# Designing a Minibinder Against a HigA Family Antidote Protein

The starting design was a helical minibinder of 63 residues, set against a HigA family addiction module antidote protein from Flavobacterium, possibly a single domain of it.

Target sequence: MDNNDNFIYNQKVKVIHPGIILRMELIDGRNLSIEEIAKSLNISPTTVGNLFEGLLPISSEIAINISSTYGGTPEHFIRLQNTYDLNIGKS

Starting design: SIVEEIVERLERAVKNREKEDFFRLFRFILRNQDQLTDRELHYFLYQLFQYYQEYKRFKRRLQ

Predicted starting complex, target first:
Amino acid sequence: MDNNDNFIYNQKVKVIHPGIILRMELIDGRNLSIEEIAKSLNISPTTVGNLFEGLLPISSEIAINISSTYGGTPEHFIRLQNTYDLNIGKS
Amino acid sequence: SIVEEIVERLERAVKNREKEDFFRLFRFILRNQDQLTDRELHYFLYQLFQYYQEYKRFKRRLQ
Repeated sequence: MDNNDNFIYNQKVKVIHPGIILRMELIDGRNLSIEEIAKSLNISPTTVGNLFEGLLPISSEIAINISSTYGGTPEHFIRLQNTYDLNIGKS
Repeated sequence: SIVEEIVERLERAVKNREKEDFFRLFRFILRNQDQLTDRELHYFLYQLFQYYQEYKRFKRRLQ
């Protein structure tokens, strides 16, 4: 069975909002609270919540704060957001 | 290749159902983004997220 052809027909390229990716890593992976993350990123807990629900983009300022606090580079987080924005569509 | 390594580690994480395997792979993918196309990057992150959600559902049923 040719899994590559079946995969292409059965799903479009799926993307996940980078805020949901961050929720997975920071809450589940590192066991941080929303409040701790808000303080570390210098944003309100409400903004963290909206980011983690995929309702707000990772801005350049957030990308810088994430990378300086938790690791990675701002460019990597911005890439995740840009690719998400370019590929969101109806399935 | 890095793509083959990610596939193998994803399969191992799903089989072993160890939380740490999902997050180690997640961090490996993020750290090595420059070696992946945009399509590969988001495909793997999406698959990893989906399998991790299934892992969480499995763990909740046991607890």

The binder presented its second and third helices to the target. Helix 2 lay across target residues I21 to G29 and reached H76. The loop that followed used its backbone to hydrogen-bond to target R79, and helix 3 ran from target L80 and T83, past V15 and I16, to D28.

All structures were computed, and computation also judged whether each change strengthened, weakened or preserved binding. Each step altered the best design so far, called the incumbent. Changes always refer to binder residues.

## Step 1: F23H and L36N

The predicted interaction between the target and the F23H/L36N variant was essentially unaffected. Histidine still packed on target M24, D28 and G29, and exchanged packing on E25 for a hydrogen bond. Position 36 held target R79 through its backbone, which asparagine could do as well as leucine. The starting design remained the incumbent.

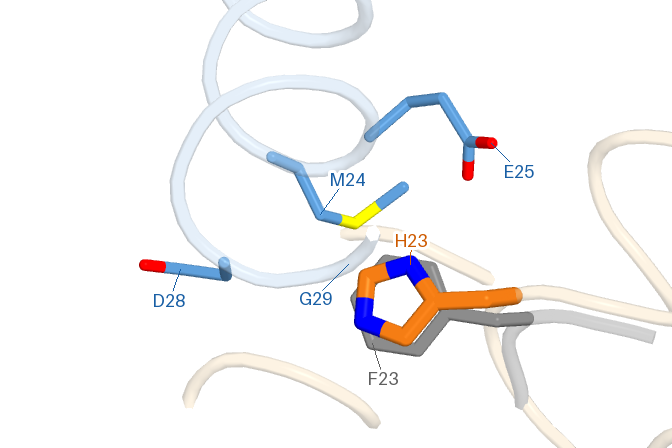
F23H is shown beside target M24, E25, D28 and G29, with the old side chain gray, the new one orange and the target's residues blue. Here and below, any dashes link polar atoms that lie close in one sampled model; some don't hold up in repeat predictions, and the text doesn't count them.

## Step 2: D38Q and Q47S

Here D38Q and Q47S lowered predicted binding. Glutamine gave up the salt bridge to target R79, packing against it instead and hydrogen-bonding to T83. Binder D34 took over the bridge, but Q33 and L36 lost their backbone hydrogen bonds to R79, possibly the greater cost. Position 47 made no steady contact in either form. Neither change was kept.

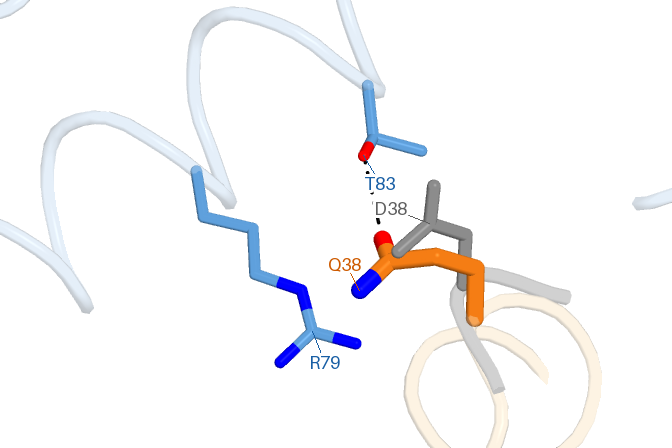
D38Q is shown with target R79 and T83.

## Step 3: F23M, R31N and K56M

With F23M, R31N and K56M, the binder was predicted to bind less strongly than the incumbent. Methionine at 23 no longer packed on target E25, and uncharged methionine at 56 forfeited the salt bridge to target D28. Either loss could have mattered, while position 31 only brushed target H76 throughout. The incumbent stood.

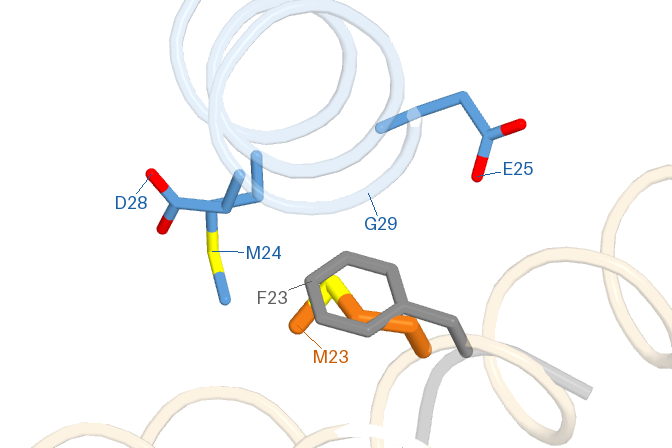
F23M is shown with target M24, E25, D28 and G29.

## Step 4: F23H, R27Q, L30I and L36A

The modelled interaction suffered under F23H, R27Q, L30I and L36A. Glutamine at 27 lost the salt bridge to target E25, and H23 now contacted only that glutamate. I30 packed on target H76 in place of a backbone hydrogen bond, while A36 kept its bond to R79. Since F23H had been tolerated earlier, the lost bridge was a plausible but unproven cause. All were discarded.

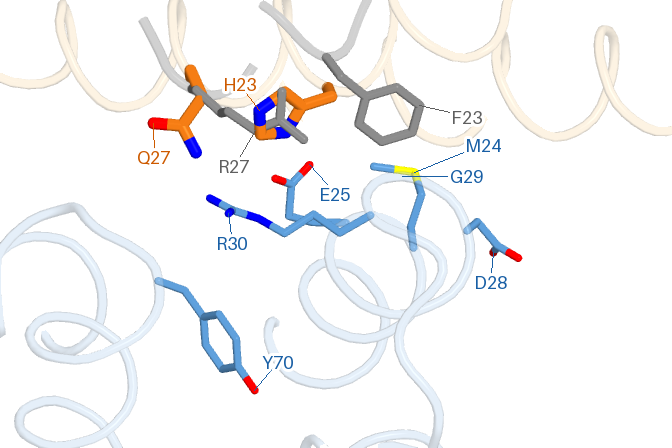
F23H and R27Q are shown with target M24, E25, D28, G29, R30 and Y70.

## Step 5: D38A and Y46F

Together, D38A and Y46F raised predicted binding. Tyrosine had packed only on target K14, whereas phenylalanine also reached V15 and I16, suggesting that a ring without a hydroxyl suited this nonpolar patch. Alanine retained packing on target T83 but surrendered the R79 salt bridge, which was apparently dispensable. The pair was carried into a new incumbent.

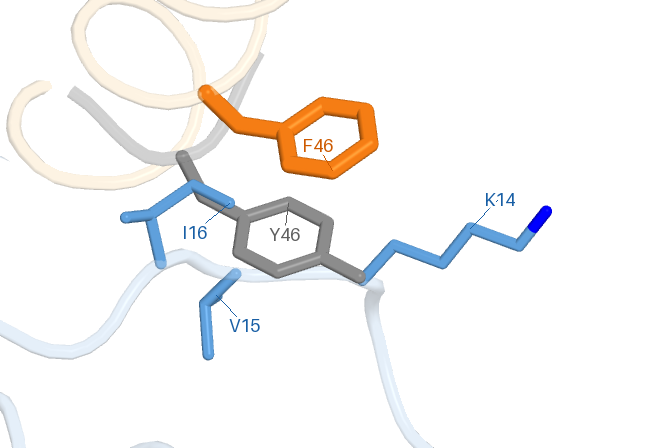
Y46F is shown with target K14, V15 and I16.

## Step 6: F26Y and Y43S

The F26Y/Y43S variant was computed to bind more strongly than the incumbent. Tyrosine at 26 kept its ring on target I21 and E25, lost packing on M24 and added a hydrogen bond to E25. Serine at 43 merely grazed target V13 and K14. The new bond may have helped, as may another from binder R27 to the backbone of target G71. Both changes were retained.

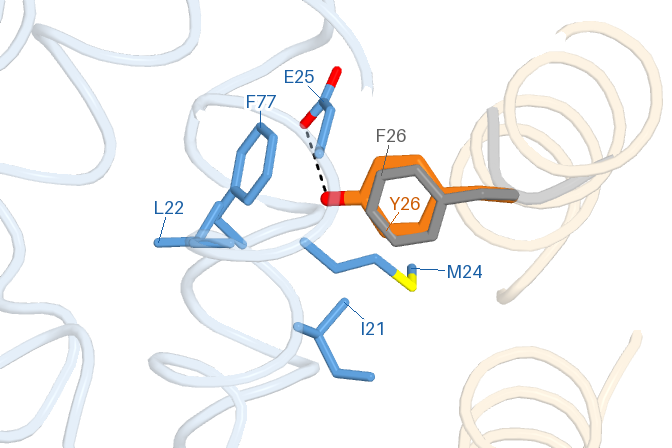
F26Y is shown with target I21, L22, M24, E25 and F77.

## Step 7: Q33A and L45R

The predicted interaction deteriorated sharply with Q33A and L45R, and the binder could not be placed reliably. Q33 had hydrogen-bonded to target H76 and R79, which an alanine side chain cannot do. L45 had rested lightly against target I16, I21 and L80, probably poor surroundings for a charged arginine. The incumbent was unchanged.

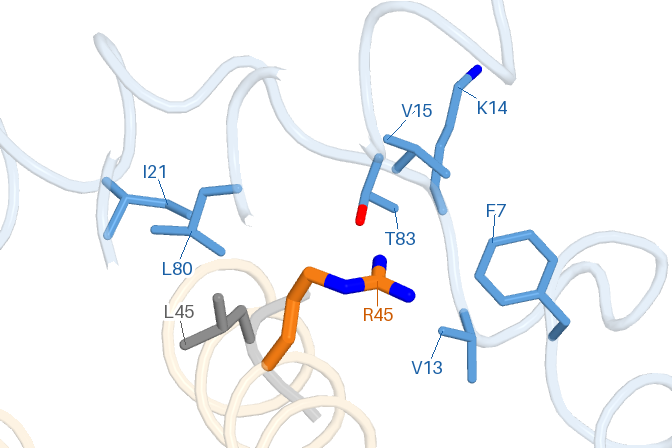
L45R is shown with target F7, V13, K14, V15, I21, L80 and T83.

## Step 8: A38L, H42F, S43Y and F46W

Here A38L, H42F, S43Y and F46W greatly lowered predicted binding, leaving no dependable model of the complex. Phenylalanine could not reproduce the hydrogen bonds from H42 to target T83 and the backbone of L80 and Y84. Every change also added bulk along the stretch facing target K14, V15 and T83, so crowding was possible. None was kept.

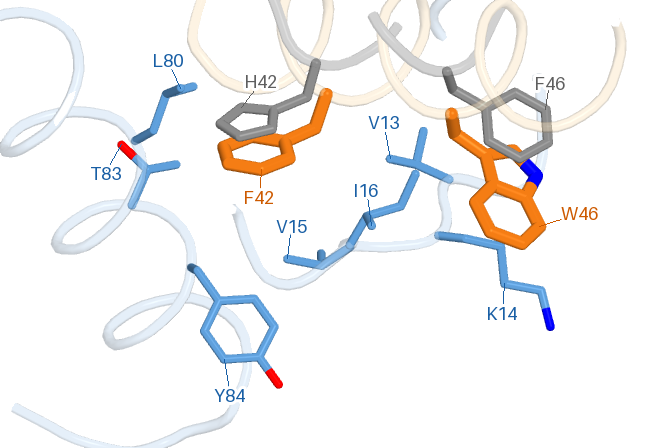
H42F and F46W are shown with target V13, K14, V15, I16, L80, T83 and Y84.

## Step 9: L41F and F46L

The L41F/F46L variant was expected to bind far less strongly than the incumbent, and its position on the target was uncertain. L41 had packed on target L80, and F46 on K14 and V15. Both replacements were hydrophobic, so the difficulty presumably lay in shape, with a ring added at one site and removed at the other. Both were set aside.

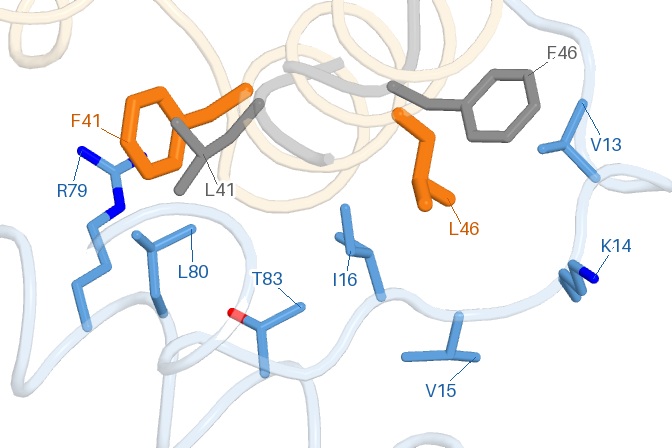
F46L and L41F are shown with target V13, K14, V15, I16, R79, L80 and T83.

## Step 10: F23I, L30Q and H42Q

The modelled interaction benefited from F23I, L30Q and H42Q. Glutamine at 42 kept packing on target V15, L80 and T83, released Y84 and I88, and hydrogen-bonded to the backbone of I16 and L80. Its flexible amide may have helped by tying these separate target segments together. I23 covered only target M24 and G29, while position 30 shifted from target F77 to H76, which also became the hydrogen-bond partner of binder Y26. The changes entered the incumbent as a group.

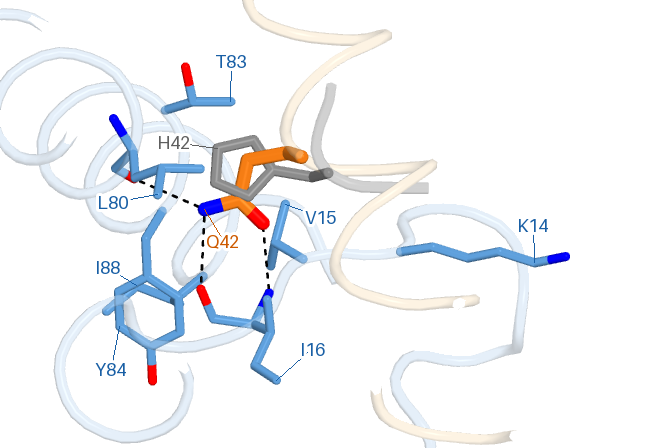
H42Q is shown with target K14, V15, I16, L80, T83, Y84 and I88.

## Step 11: L45A, F46V and L48K

In combination, L45A, F46V and L48K cut predicted binding steeply. Alanine still touched target I21 but fell short of L80, and binder Q42 lost its bond to the L80 backbone. V46 kept the same partners with a smaller side chain. K48 stayed on target M24 and gained a salt bridge to E25, which apparently could not offset the thinner packing. The incumbent stayed.

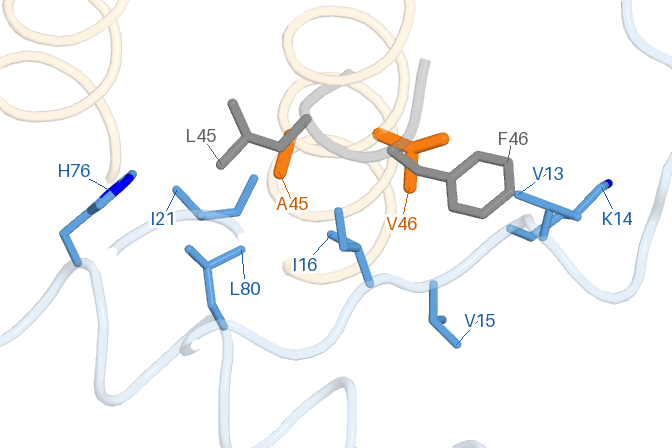
F46V and L45A are shown with target V13, K14, V15, I16, I21, H76 and L80.

## Step 12: L45Q and L48F

With L45Q and L48F, the binder was predicted to bind much less strongly than the incumbent, and no trustworthy arrangement emerged. The leucines had packed on target I21 and L80, and on M24, respectively. A polar amide at 45 or a bulky ring at 48 could have upset this hydrophobic center. Neither went forward.

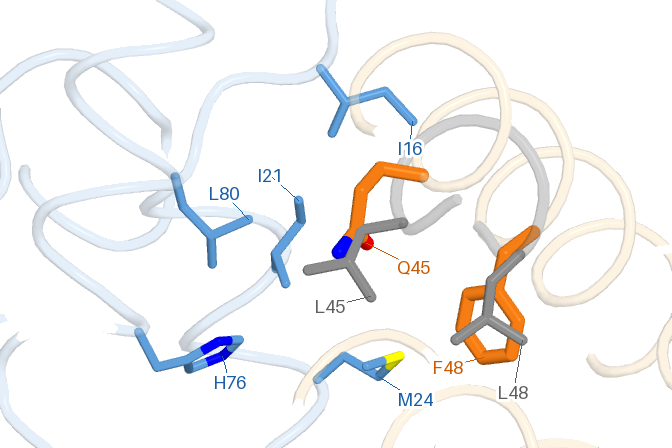
L45Q and L48F are shown with target I16, I21, M24, H76 and L80.

## Step 13: R39F, S43L, F46I and F49H

The computed interaction suffered badly with R39F, S43L, F46I and F49H. I46 and H49 kept their predecessors' partners around target I16, although with smaller or more polar side chains. F39 removed a positive charge near target K90, and L43 made no steady contact. Farther away, binder R27 lost its salt bridge to target E25. These contacts did not fully explain so large a decline, and the set was dropped.

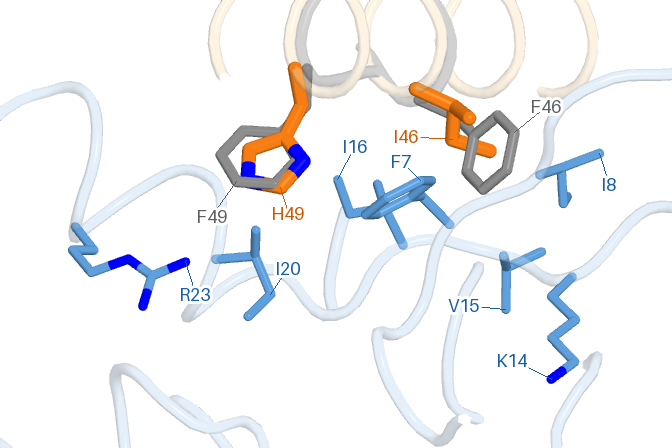
F46I and F49H are shown with target F7, I8, K14, V15, I16, I20 and R23.

## Step 14: R39E, F49Y, R57A and F58W

Here R39E, F49Y, R57A and F58W increased predicted binding. Tyrosine at 49 preserved packing on target I16 and I20, extended it to M24 and hydrogen-bonded to R23. Glutamate at 39 made no steady contact but removed the like-charge pairing with target K90. Positions 57 and 58 remained off the interface. The added contacts and reduced repulsion could both have contributed, and this variant became the incumbent.

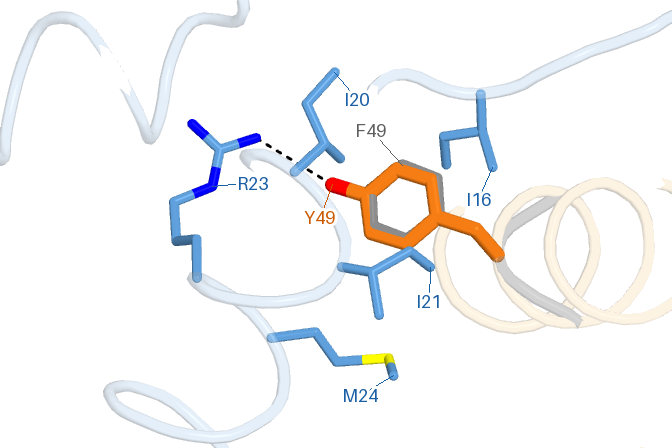
F49Y is shown with target I16, I20, I21, R23 and M24.

## Step 15: T37V and L45W

The T37V/L45W variant was modelled as binding far less strongly than the incumbent. Position 37 lost its backbone hydrogen bond to target R79. Tryptophan reached target H76 as well as I21 and L80, but binder Y26 and Q33 both lost their packing on H76, suggesting that the large ring displaced its neighbors. Neither change was adopted.

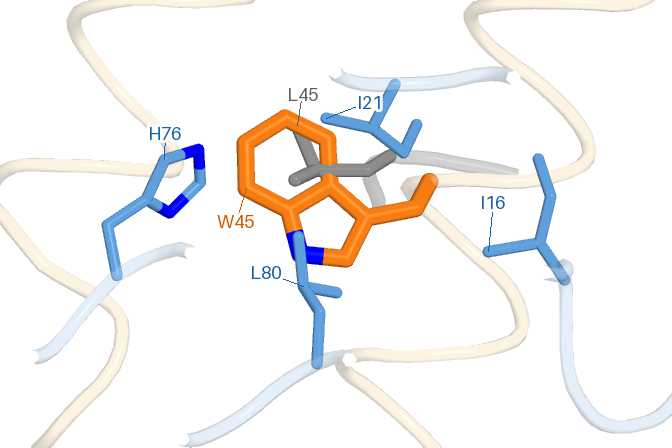
L45W is shown with target I16, I21, H76 and L80.

## Step 16: Y26S, Q33A and F46L

The predicted interaction weakened greatly with Y26S, Q33A and F46L. Serine only skimmed target I21 and M24, and A33 retained just its backbone bond to R79. Both positions thus let go of target H76, and a new hydrogen bond to it from binder Q30 apparently did not compensate. L46 exchanged target V15 for V13. The incumbent was retained.

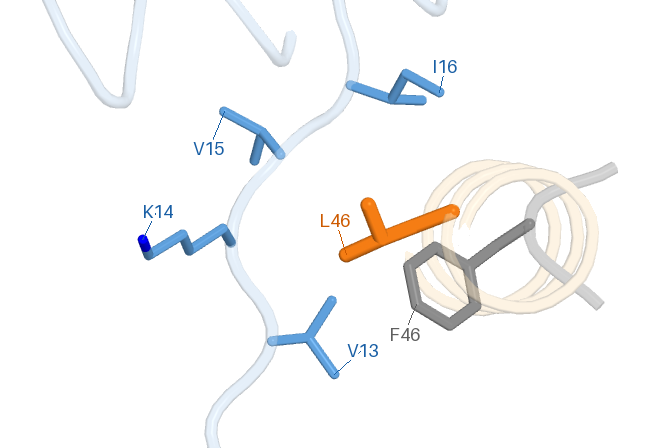
F46L is shown with target V13, K14, V15 and I16.

## Step 17: Q30Y, T37D, A38L and L48V

Together, Q30Y, T37D, A38L and L48V markedly lowered predicted binding. Y30 spread over target G72, H76 and F77, L38 packed on R79, and V48 stayed on M24. However, binder positions 33, 36 and 37 all lost their backbone hydrogen bonds to R79, which probably outweighed the added packing. These changes were discarded.

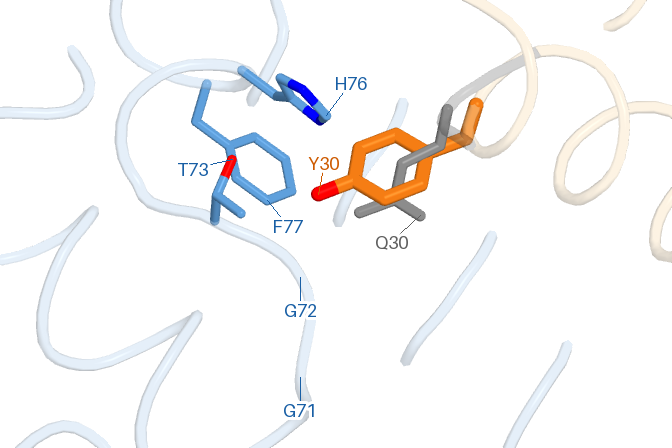
Q30Y is shown with target G71, G72, T73, H76 and F77.

## What the target wants from a binder

The best design came from step 14. It carried F23I, F26Y, L30Q, D38A, R39E, H42Q, Y43S, Y46F, F49Y, R57A and F58W, and was predicted to bind far better than the start, with a confidently modelled interface.

Final design: SIVEEIVERLERAVKNREKEDFIRLYRFIQRNQDQLTAEELQSFLFQLYQYYQEYKAWKRRLQ

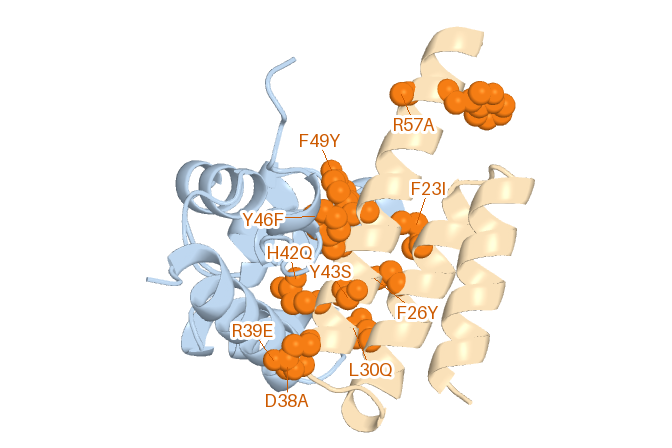
The whole final complex is shown with the target pale blue, the binder pale orange and the side chains that differ from the start as orange spheres.

Because changes always came in groups, individual preferences remained inferences. The predictions favored a closely fitted hydrophobic center on binder helix 3: L41 against target L80, L45 against I21 and L80, F46 against K14 to I16, and L48 against M24. Every variant that replaced one of these residues fared far worse, whether the replacement was larger, smaller or polar.

Around that center, the predictions favored side chains that both packed and hydrogen-bonded: binder Y26 and Q33 at target H76, Q42 at the target backbone, Y49 at R23 and Y52 at D28. The best design also kept salt bridges from binder R27 to target E25 and from K56 to D28, along with a small residue at 38 and no positive charge at 39.

The predictions argued against reshaping the central side chains, removing the amide at 33, or disturbing the binder's backbone hydrogen bonds to target R79. An added contact did not rescue designs that gave up these features.